The target was a SET domain-containing protein-lysine N-methyltransferase from Cyanobacteriota, possibly a single domain of it. The site lay mainly along the helices and loops near its C-terminus, and the binder was a nanobody.

Target sequence: MLQVQQTADGKGKRLTTTMPIPRDTAFHLIRQYRPATEKTYTSVQIDIDHSIEEFYLAHLNHSCEPNVIIDTTKLELRAIRDIAPGEDLTFFYPSTEWQMTQPFQCLCGATDCIGTVSGARDLPLNVLGEYFINQHIGAMAMEHLLGAQQLKTPIAV

Starting nanobody: QVQLQESGGGLVQPGGSLRLSCAASGRTISDSFMSWFRQAPGKEREFVAVAFGKRGNRFYADSVQGRFTVSRDDAKNTVYLQMNSLKPEDTAVYYCAISEGSTITEPPDYWGQGTQVTVSS

Co-folded model of the target and the binder:
Amino acid sequence: MLQVQQTADGKGKRLTTTMPIPRDTAFHLIRQYRPATEKTYTSVQIDIDHSIEEFYLAHLNHSCEPNVIIDTTKLELRAIRDIAPGEDLTFFYPSTEWQMTQPFQCLCGATDCIGTVSGARDLPLNVLGEYFINQHIGAMAMEHLLGAQQLKTPIAV
Amino acid sequence: QVQLQESGGGLVQPGGSLRLSCAASGRTISDSFMSWFRQAPGKEREFVAVAFGKRGNRFYADSVQGRFTVSRDDAKNTVYLQMNSLKPEDTAVYYCAISEGSTITEPPDYWGQGTQVTVSS
């Protein structure tokens, strides 16, 4: 079902499907993975402290209009729209990555493009709110928010 | 000027349920981040739940995951915390808080007065 193909410019890889994938389908279970001892451009963060390397995840590219989510709680890929055979499979990198070691400029050109892809830490909450985000990203966001609140005077009524 | 009015607290038996409400005035909650915190006697205030964004993002502390549900009613400018399967350790003053267009690094801007929840046989 899943294929790794070269990008049109020959400089990278992309993940595609040979079969149509209906919206809301969990189409890949992430079972054959290894811990990443350090973050790499192919690793995927799955909780506050851990990242993994997995063959198919390594070829999922970023999109500001993704068609896939990585669900790190269930360890699966799920389609968020109908996907035709041959379409690129993409996800929103900040939905798993808190802070990336190798940020890059997104070239999609969309009006709502986030520009720099550097992880969730660098995005405003209203931008994050337009996307699915994983539990560890939400937890890390809330820990930062709570830490900042503790530096301010507690509210009296 | 933002005001938050909490309600729905009370005394309940273990295993019971309560629904907390937080009505906001002076600001539309659909553009904001609504959080629930709690503070038990002698303990630090802790995060409970948050709802934010337009995609139904909701996050919970581990201690309440699967038992509590946060939701929003934008027409009533109100956020709710449905608390099921309550345990004595859920006993605390529960606070709602709102963050105005905040970045992830900024604290909540406004807090409610709190509502007492007591879970006791």
């Amino acid at each position: 079902m899943l294929q790794v193909q070269q990008t049109a410019d020959g400089k990278g890889k992309r993940l595609t499907t040979t079969m149509p994938i209906p919206r809301d389908t969990a189409f890949h279970l992430i079972r054959q993975y290894r811990p990443a001892t350090e973050k790499t451009y192919t690793s995927v963060q799955i909780d506050i402290d851990h990242s993994i390397e997995e063959f198919y995840l390594a070829h999922l590219n970023h999109s500001c209009e993704p068609n896939v989510i990585i669900d790190t709680t269930k360890l699966e890929l799920r389609a968020i729209r109908d996907i035709a055979p041959g379409e690129d499979l993409t996800f929103f990198y900040p939905s798993t990555e808190w802070q990336m070691t190798q940020p890059f400029q997104c070239l999609c050109g969309a009006t709502d493009c986030i520009g720099t892809v550097s992880g969730a830490r660098d995005l405003p909450l209203n931008v994050l709110g337009e996307y699915f985000i994983n539990q560890h990203i939400g937890a890390m966001a809330m820990e930062h928010l709570l830490g900042a609140q503790q530096l301010k005077t507690p509210i009296a009524v | 000027q933002v005001q938050l009015q909490e309600s729905g607290g009370g005394l309940v038996q273990p295993g019971g349920s309560l629904r907390l409400s937080c009505a906001a005035s002076g600001r539309t909650i659909s553009d904001s981040f609504m959080s629930w915190f709690r503070q038990a006697p002698g303990k630090e205030r802790e995060f409970v739940a948050v709802a934010f964004g337009k995609r139904g993002n909701r996050f919970y502390a581990d201690s309440v995951q699967g038992r509590f549900t946060v939701s929003r009613d934008d027409a009533k400018n109100t956020v709710y915390l449905q608390m099921n399967s309550l345990k004595p350790e859920d006993t605390a003053v529960y606070y709602c808080a709102i963050s105005e267009g905040s970045t992830i690094t900024e604290p909540p801007d406004y807090w409610g007065q709190g509502t007492q929840v007591t879970v006791s046989s």

Positions were numbered sequentially along each chain, not by an antibody scheme. All structures and changes in binding were computer predictions, not measurements. Each candidate was built from, and compared with, the best design so far, called the template. The first template was the starting nanobody, which had no reliably predicted placement on the target.

The first candidate changed F to M at position 52, in CDR2, and ranked about level with the template. Neither the aromatic ring nor the flexible methionine gave a dependable pose, and the edit was dropped.

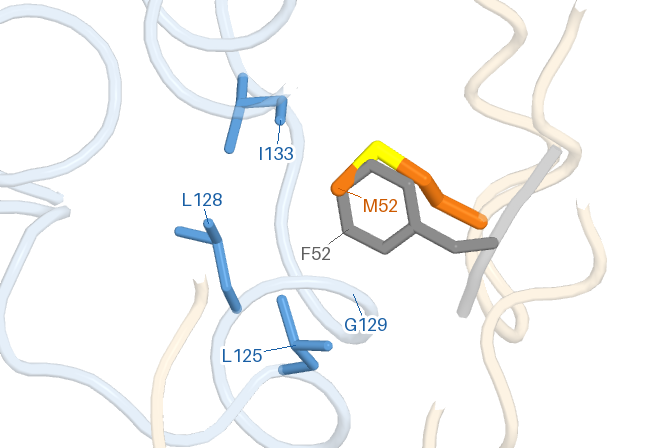
F to M at position 52 near target L125, L128, G129 and I133, with the old side chain gray, the new one orange and target residues blue. Throughout, dashed lines are the polar contacts of just the one model drawn; some don't hold up in repeat predictions, and the text doesn't count them.

The next combined F to E at position 59 in CDR2 with I to T at 104 and E to P at 106 in CDR3. It ranked worse. With the pose uncertain before and after, no contact explained the decline, and no single edit could be blamed.

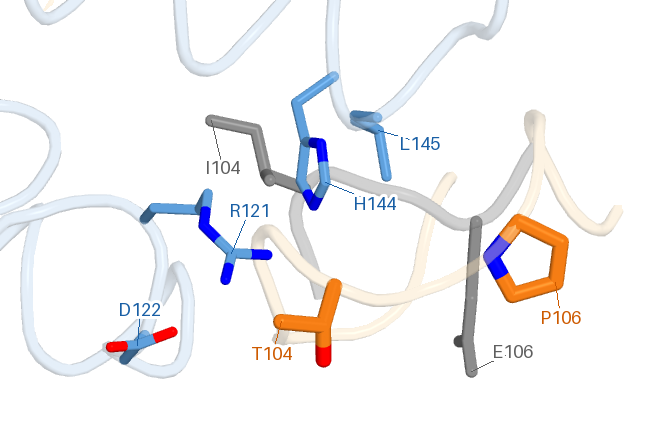
I to T at position 104 and E to P at 106 near target R121, D122, H144 and L145, with the old binder laid onto the new pose.

Another candidate spanned all three loops, with F to V at position 33 in CDR1, V to N at 50 in CDR2 and P to K at 107 in CDR3. Computed binding went down. The placement remained unsettled, leaving the cause unclear, and the template stayed.

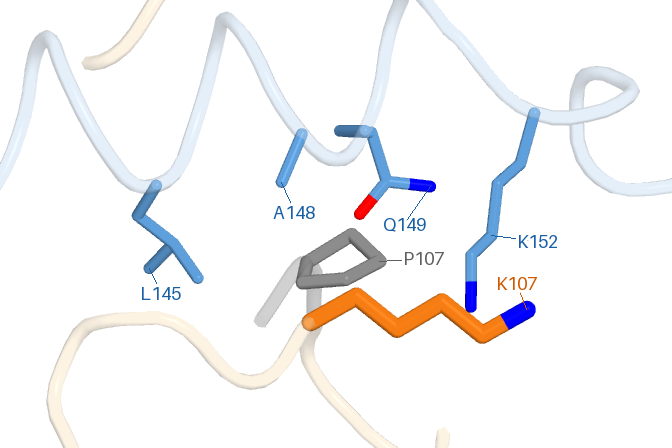
P to K at position 107 near target L145, A148, Q149 and K152.

Changing R to I at position 55, in CDR2, left the ranking essentially unchanged. The isoleucine did find a position against target Y131 and F132, plausible partners for a hydrophobic side chain, but this brought no advantage and was not kept.

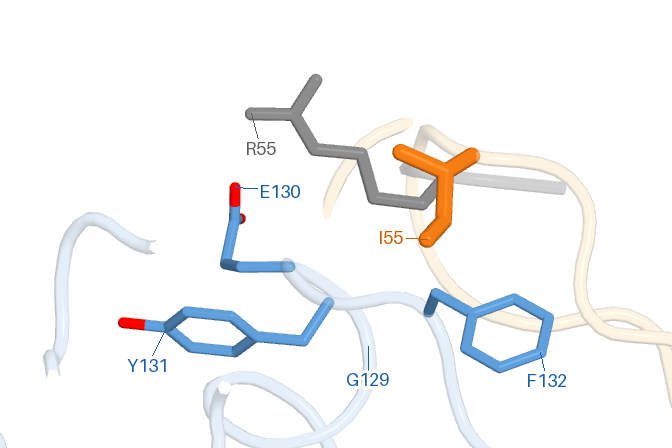
R to I at position 55 beside target G129, E130, Y131 and F132.

With N to Q at position 57, also in CDR2, computed binding went up sharply. Where the asparagine design had no settled pose, glutamine hydrogen-bonded to the backbone of target Y131 and I133 and rested against F132. Its extra methylene probably let the amide reach that loop and anchor the nanobody. This candidate became the template.

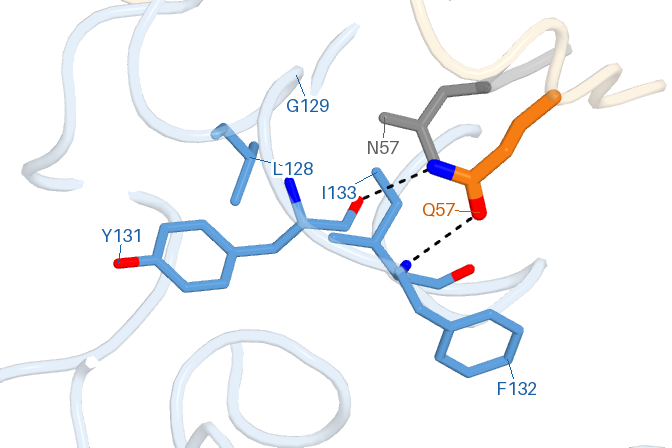
N to Q at position 57 beside target Y131, F132 and I133.

Q to I at position 57, together with S to F at 102 and I to V at 104 in CDR3, ranked far worse. In the template, binder S102 had shared a backbone hydrogen bond with target L125, and binder I104 had touched target R121, L125, A141 and H144. Now the pose itself was uncertain. Isoleucine could not reproduce the side-chain hydrogen bonds of Q57, a likely cause, though the other edits may have contributed.

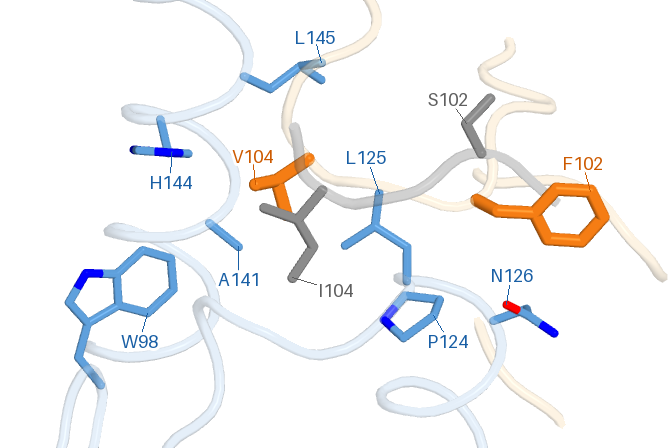
I to V at position 104 and S to F at 102 near target P124, L125, N126, A141 and H144.

S to T at position 102 made little difference to computed binding. The bond to target L125 survived, as suited a contact between backbones, and binder I104 gained a similar bond with target L145. The template kept its serine.

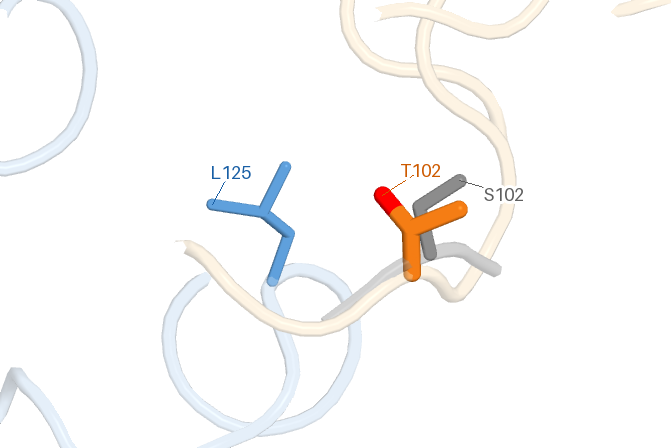
S to T at position 102 beside target L125.

After K to S at position 54, in CDR2, the ranking held about steady. Lysine had formed a salt bridge with target E130, whereas serine only grazed G129. The charge pair apparently contributed little, as often happens when water competes for both partners. The lysine stayed.

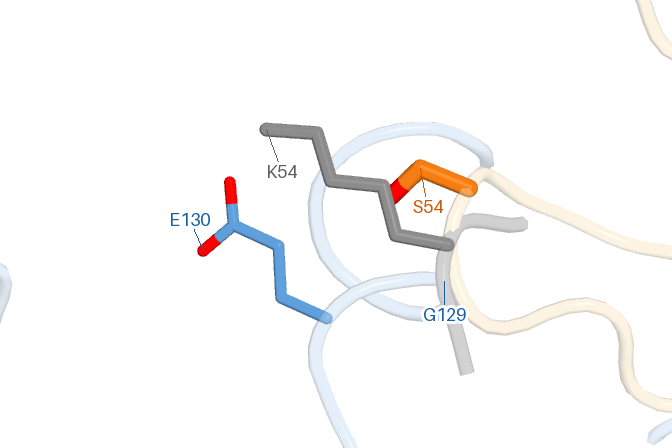
K to S at position 54 beside target G129 and E130.

A candidate with F to N at position 33, in CDR1, ranked far better. Phenylalanine had leaned on target L125 and N126, while asparagine touched only L125. Elsewhere, binder F37 reached target M142, binder K54 settled against E130, and binder I104 shifted from L125 and H144 to P124, while binder F52 lost target L128. Removing the bulky ring may have let the nanobody seat itself more comfortably. This became the new template.

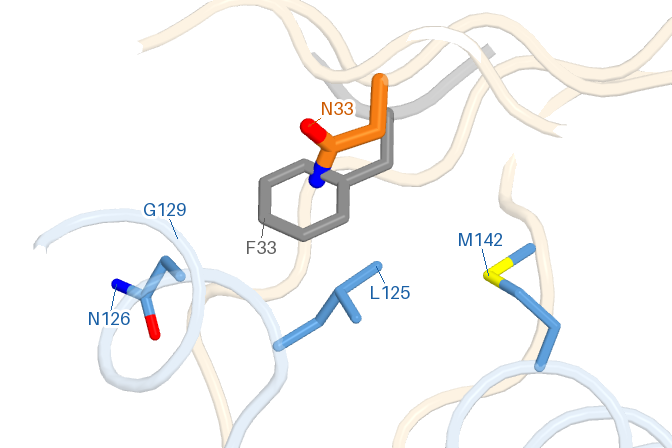
F to N at position 33 near target L125, N126, G129 and M142.

Computed binding went down steeply with F to L at position 52. Phenylalanine had covered target L125, G129 and I133, and leucine no longer reached I133. Binder F37 also lost target M142, and binder K54 lost E130. New contacts from binder R58, S102 and I104 evidently did not compensate, and the edit was discarded.

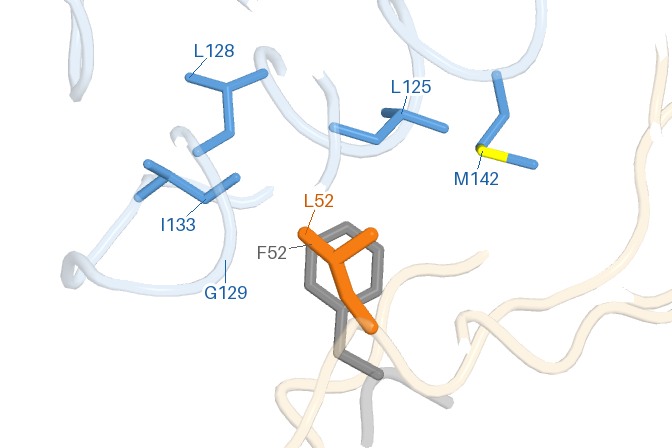
F to L at position 52 near target L125, G129, I133 and M142.

Three CDR3 edits came together next: S to D at position 102, I to K at 104 and P to I at 108. The candidate ranked better. Serine had brushed target N126 and the old isoleucine had touched P124, but neither charged replacement held a steady contact. Position 108, however, extended from target L145 alone to L146 and Q149 too, and formed a backbone hydrogen bond to Q149. Binder Q39, T103 and E106 also gained contacts with target A156, P124 and K152, respectively. Better hydrophobic coverage of the helix was a plausible explanation, but no edit was tested alone. All three entered the template.

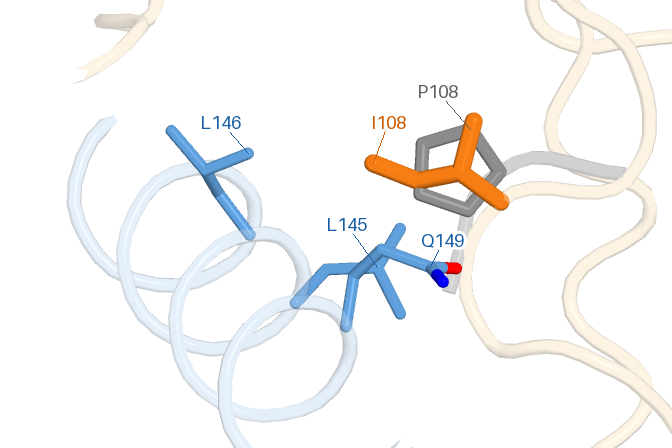
P to I at position 108 beside target L145, L146 and Q149.

F to V at position 52 ranked about the same as this template. Valine retained only target L125, and binder K54 and T103 lost their contacts with target E130 and P124, while binder N33 and E100 gained hydrogen bonds to target N126. Since valine also gave up I133 and the salt bridge, those losses alone could not explain leucine's poor showing, although the templates differed. Phenylalanine was retained.

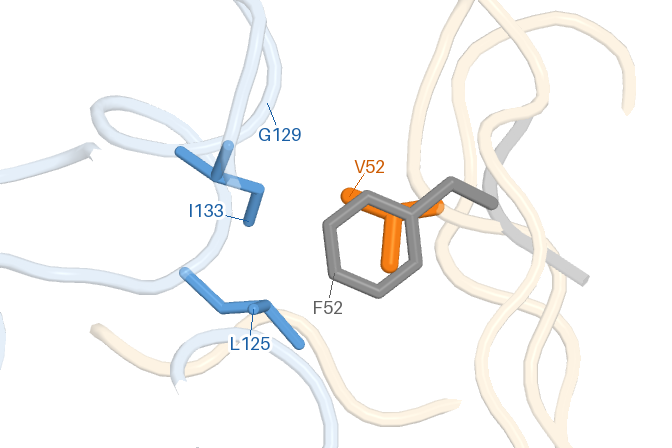
F to V at position 52 near target L125, G129 and I133.

V to P at position 50, in CDR2, sent computed binding far down. Valine had sat against target M142, and with proline no reliable pose remained. Proline lacks a backbone NH and restricts the chain, so it may have distorted the strand supporting the loop. The template stood.

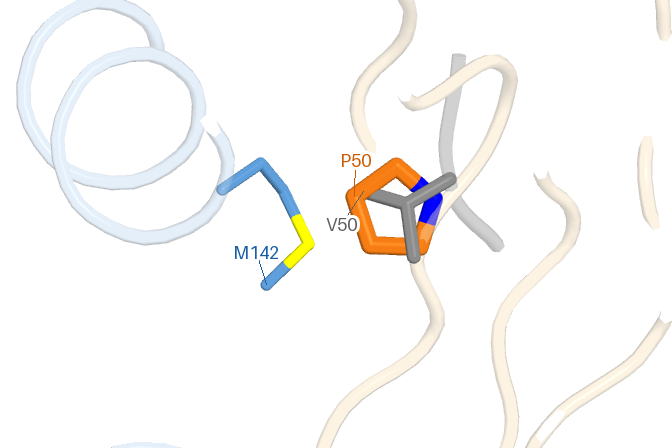
V to P at position 50 beside target M142.

With S to K at position 99, in CDR3, the design ranked worse. Serine had only skimmed target L125, M142 and L145, while lysine pressed on both leucines. Binder R45 gained a backbone hydrogen bond to target Q150, but binder Q39, Q65 and T103 lost their contacts with A156, Q135 and P124. A long, charged side chain probably fitted this hydrophobic patch poorly, and it was not kept.

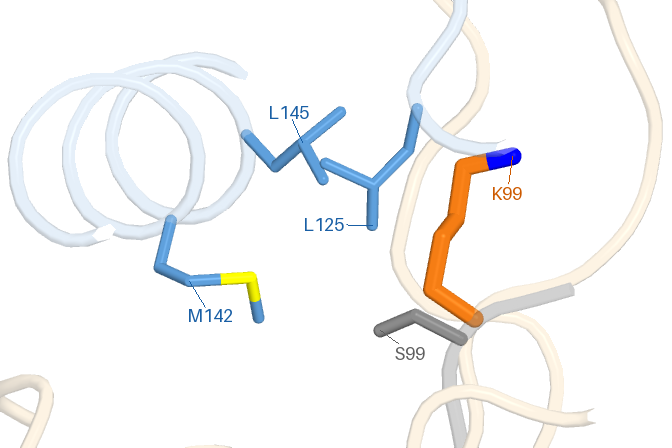
S to K at position 99 near target L125, M142 and L145.

Computed binding went down heavily after S to K at position 35, in CDR1. Serine had scarcely met target M142, whereas lysine lay against M142 and L145. Binder D102 picked up target L125, but binder N33, F37 and Q39 lost L125, M142 and A156, respectively. The lysine likely crowded the interface and put a charge among nonpolar residues.

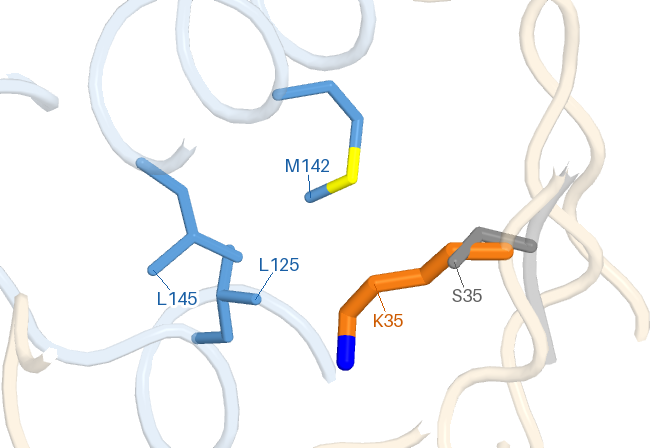
S to K at position 35 near target L125, M142 and L145.

The best design overall carried F to N at position 33, N to Q at 57, S to D at 102, I to K at 104 and P to I at 108. It ranked far better than the start and had a confidently predicted interface.

Final nanobody: QVQLQESGGGLVQPGGSLRLSCAASGRTISDSNMSWFRQAPGKEREFVAVAFGKRGQRFYADSVQGRFTVSRDDAKNTVYLQMNSLKPEDTAVYYCAISEGDTKTEPIDYWGQGTQVTVSS

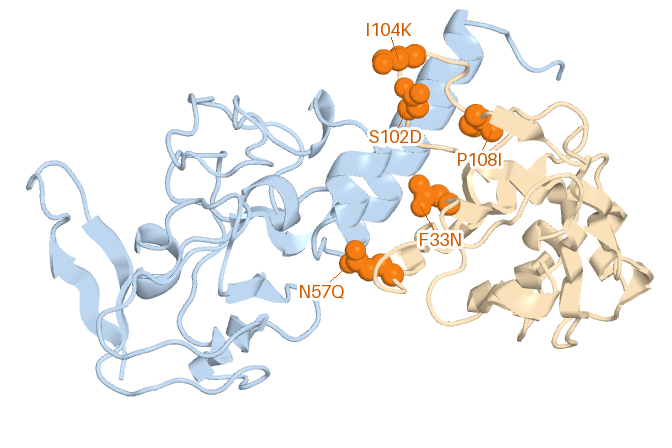
The whole final complex, with the target pale blue, the binder pale orange and side chains that differ from the start as orange spheres.

The predictions favored a polar anchor beside a broad hydrophobic contact. Binder Q57 supplied the anchor, with an amide long enough to reach the backbone of target Y131 and I133, flanked by aromatic binder residues F52 and F59. Binder F37, F47 and V50 covered target M142, while binder P107 and I108 lay along the helix around target L145 and Q149. The nanobody framework extended the interface, with Y60 and Q65 hydrogen-bonding to target Q135, Q39 to A156, and R45 and W111 resting on I155.

On the binder, the predictions also preferred the smaller, polar asparagine to phenylalanine at 33, and serine to lysine at 35 and 99. Charge was tolerated at 102 and 104, which made no steady contact, and the salt bridge from 54 seemed dispensable. The changes to avoid were lysine against the target's L125, M142 and L145 patch, proline at 50, leucine at 52 and, probably, loss of the amide at 57.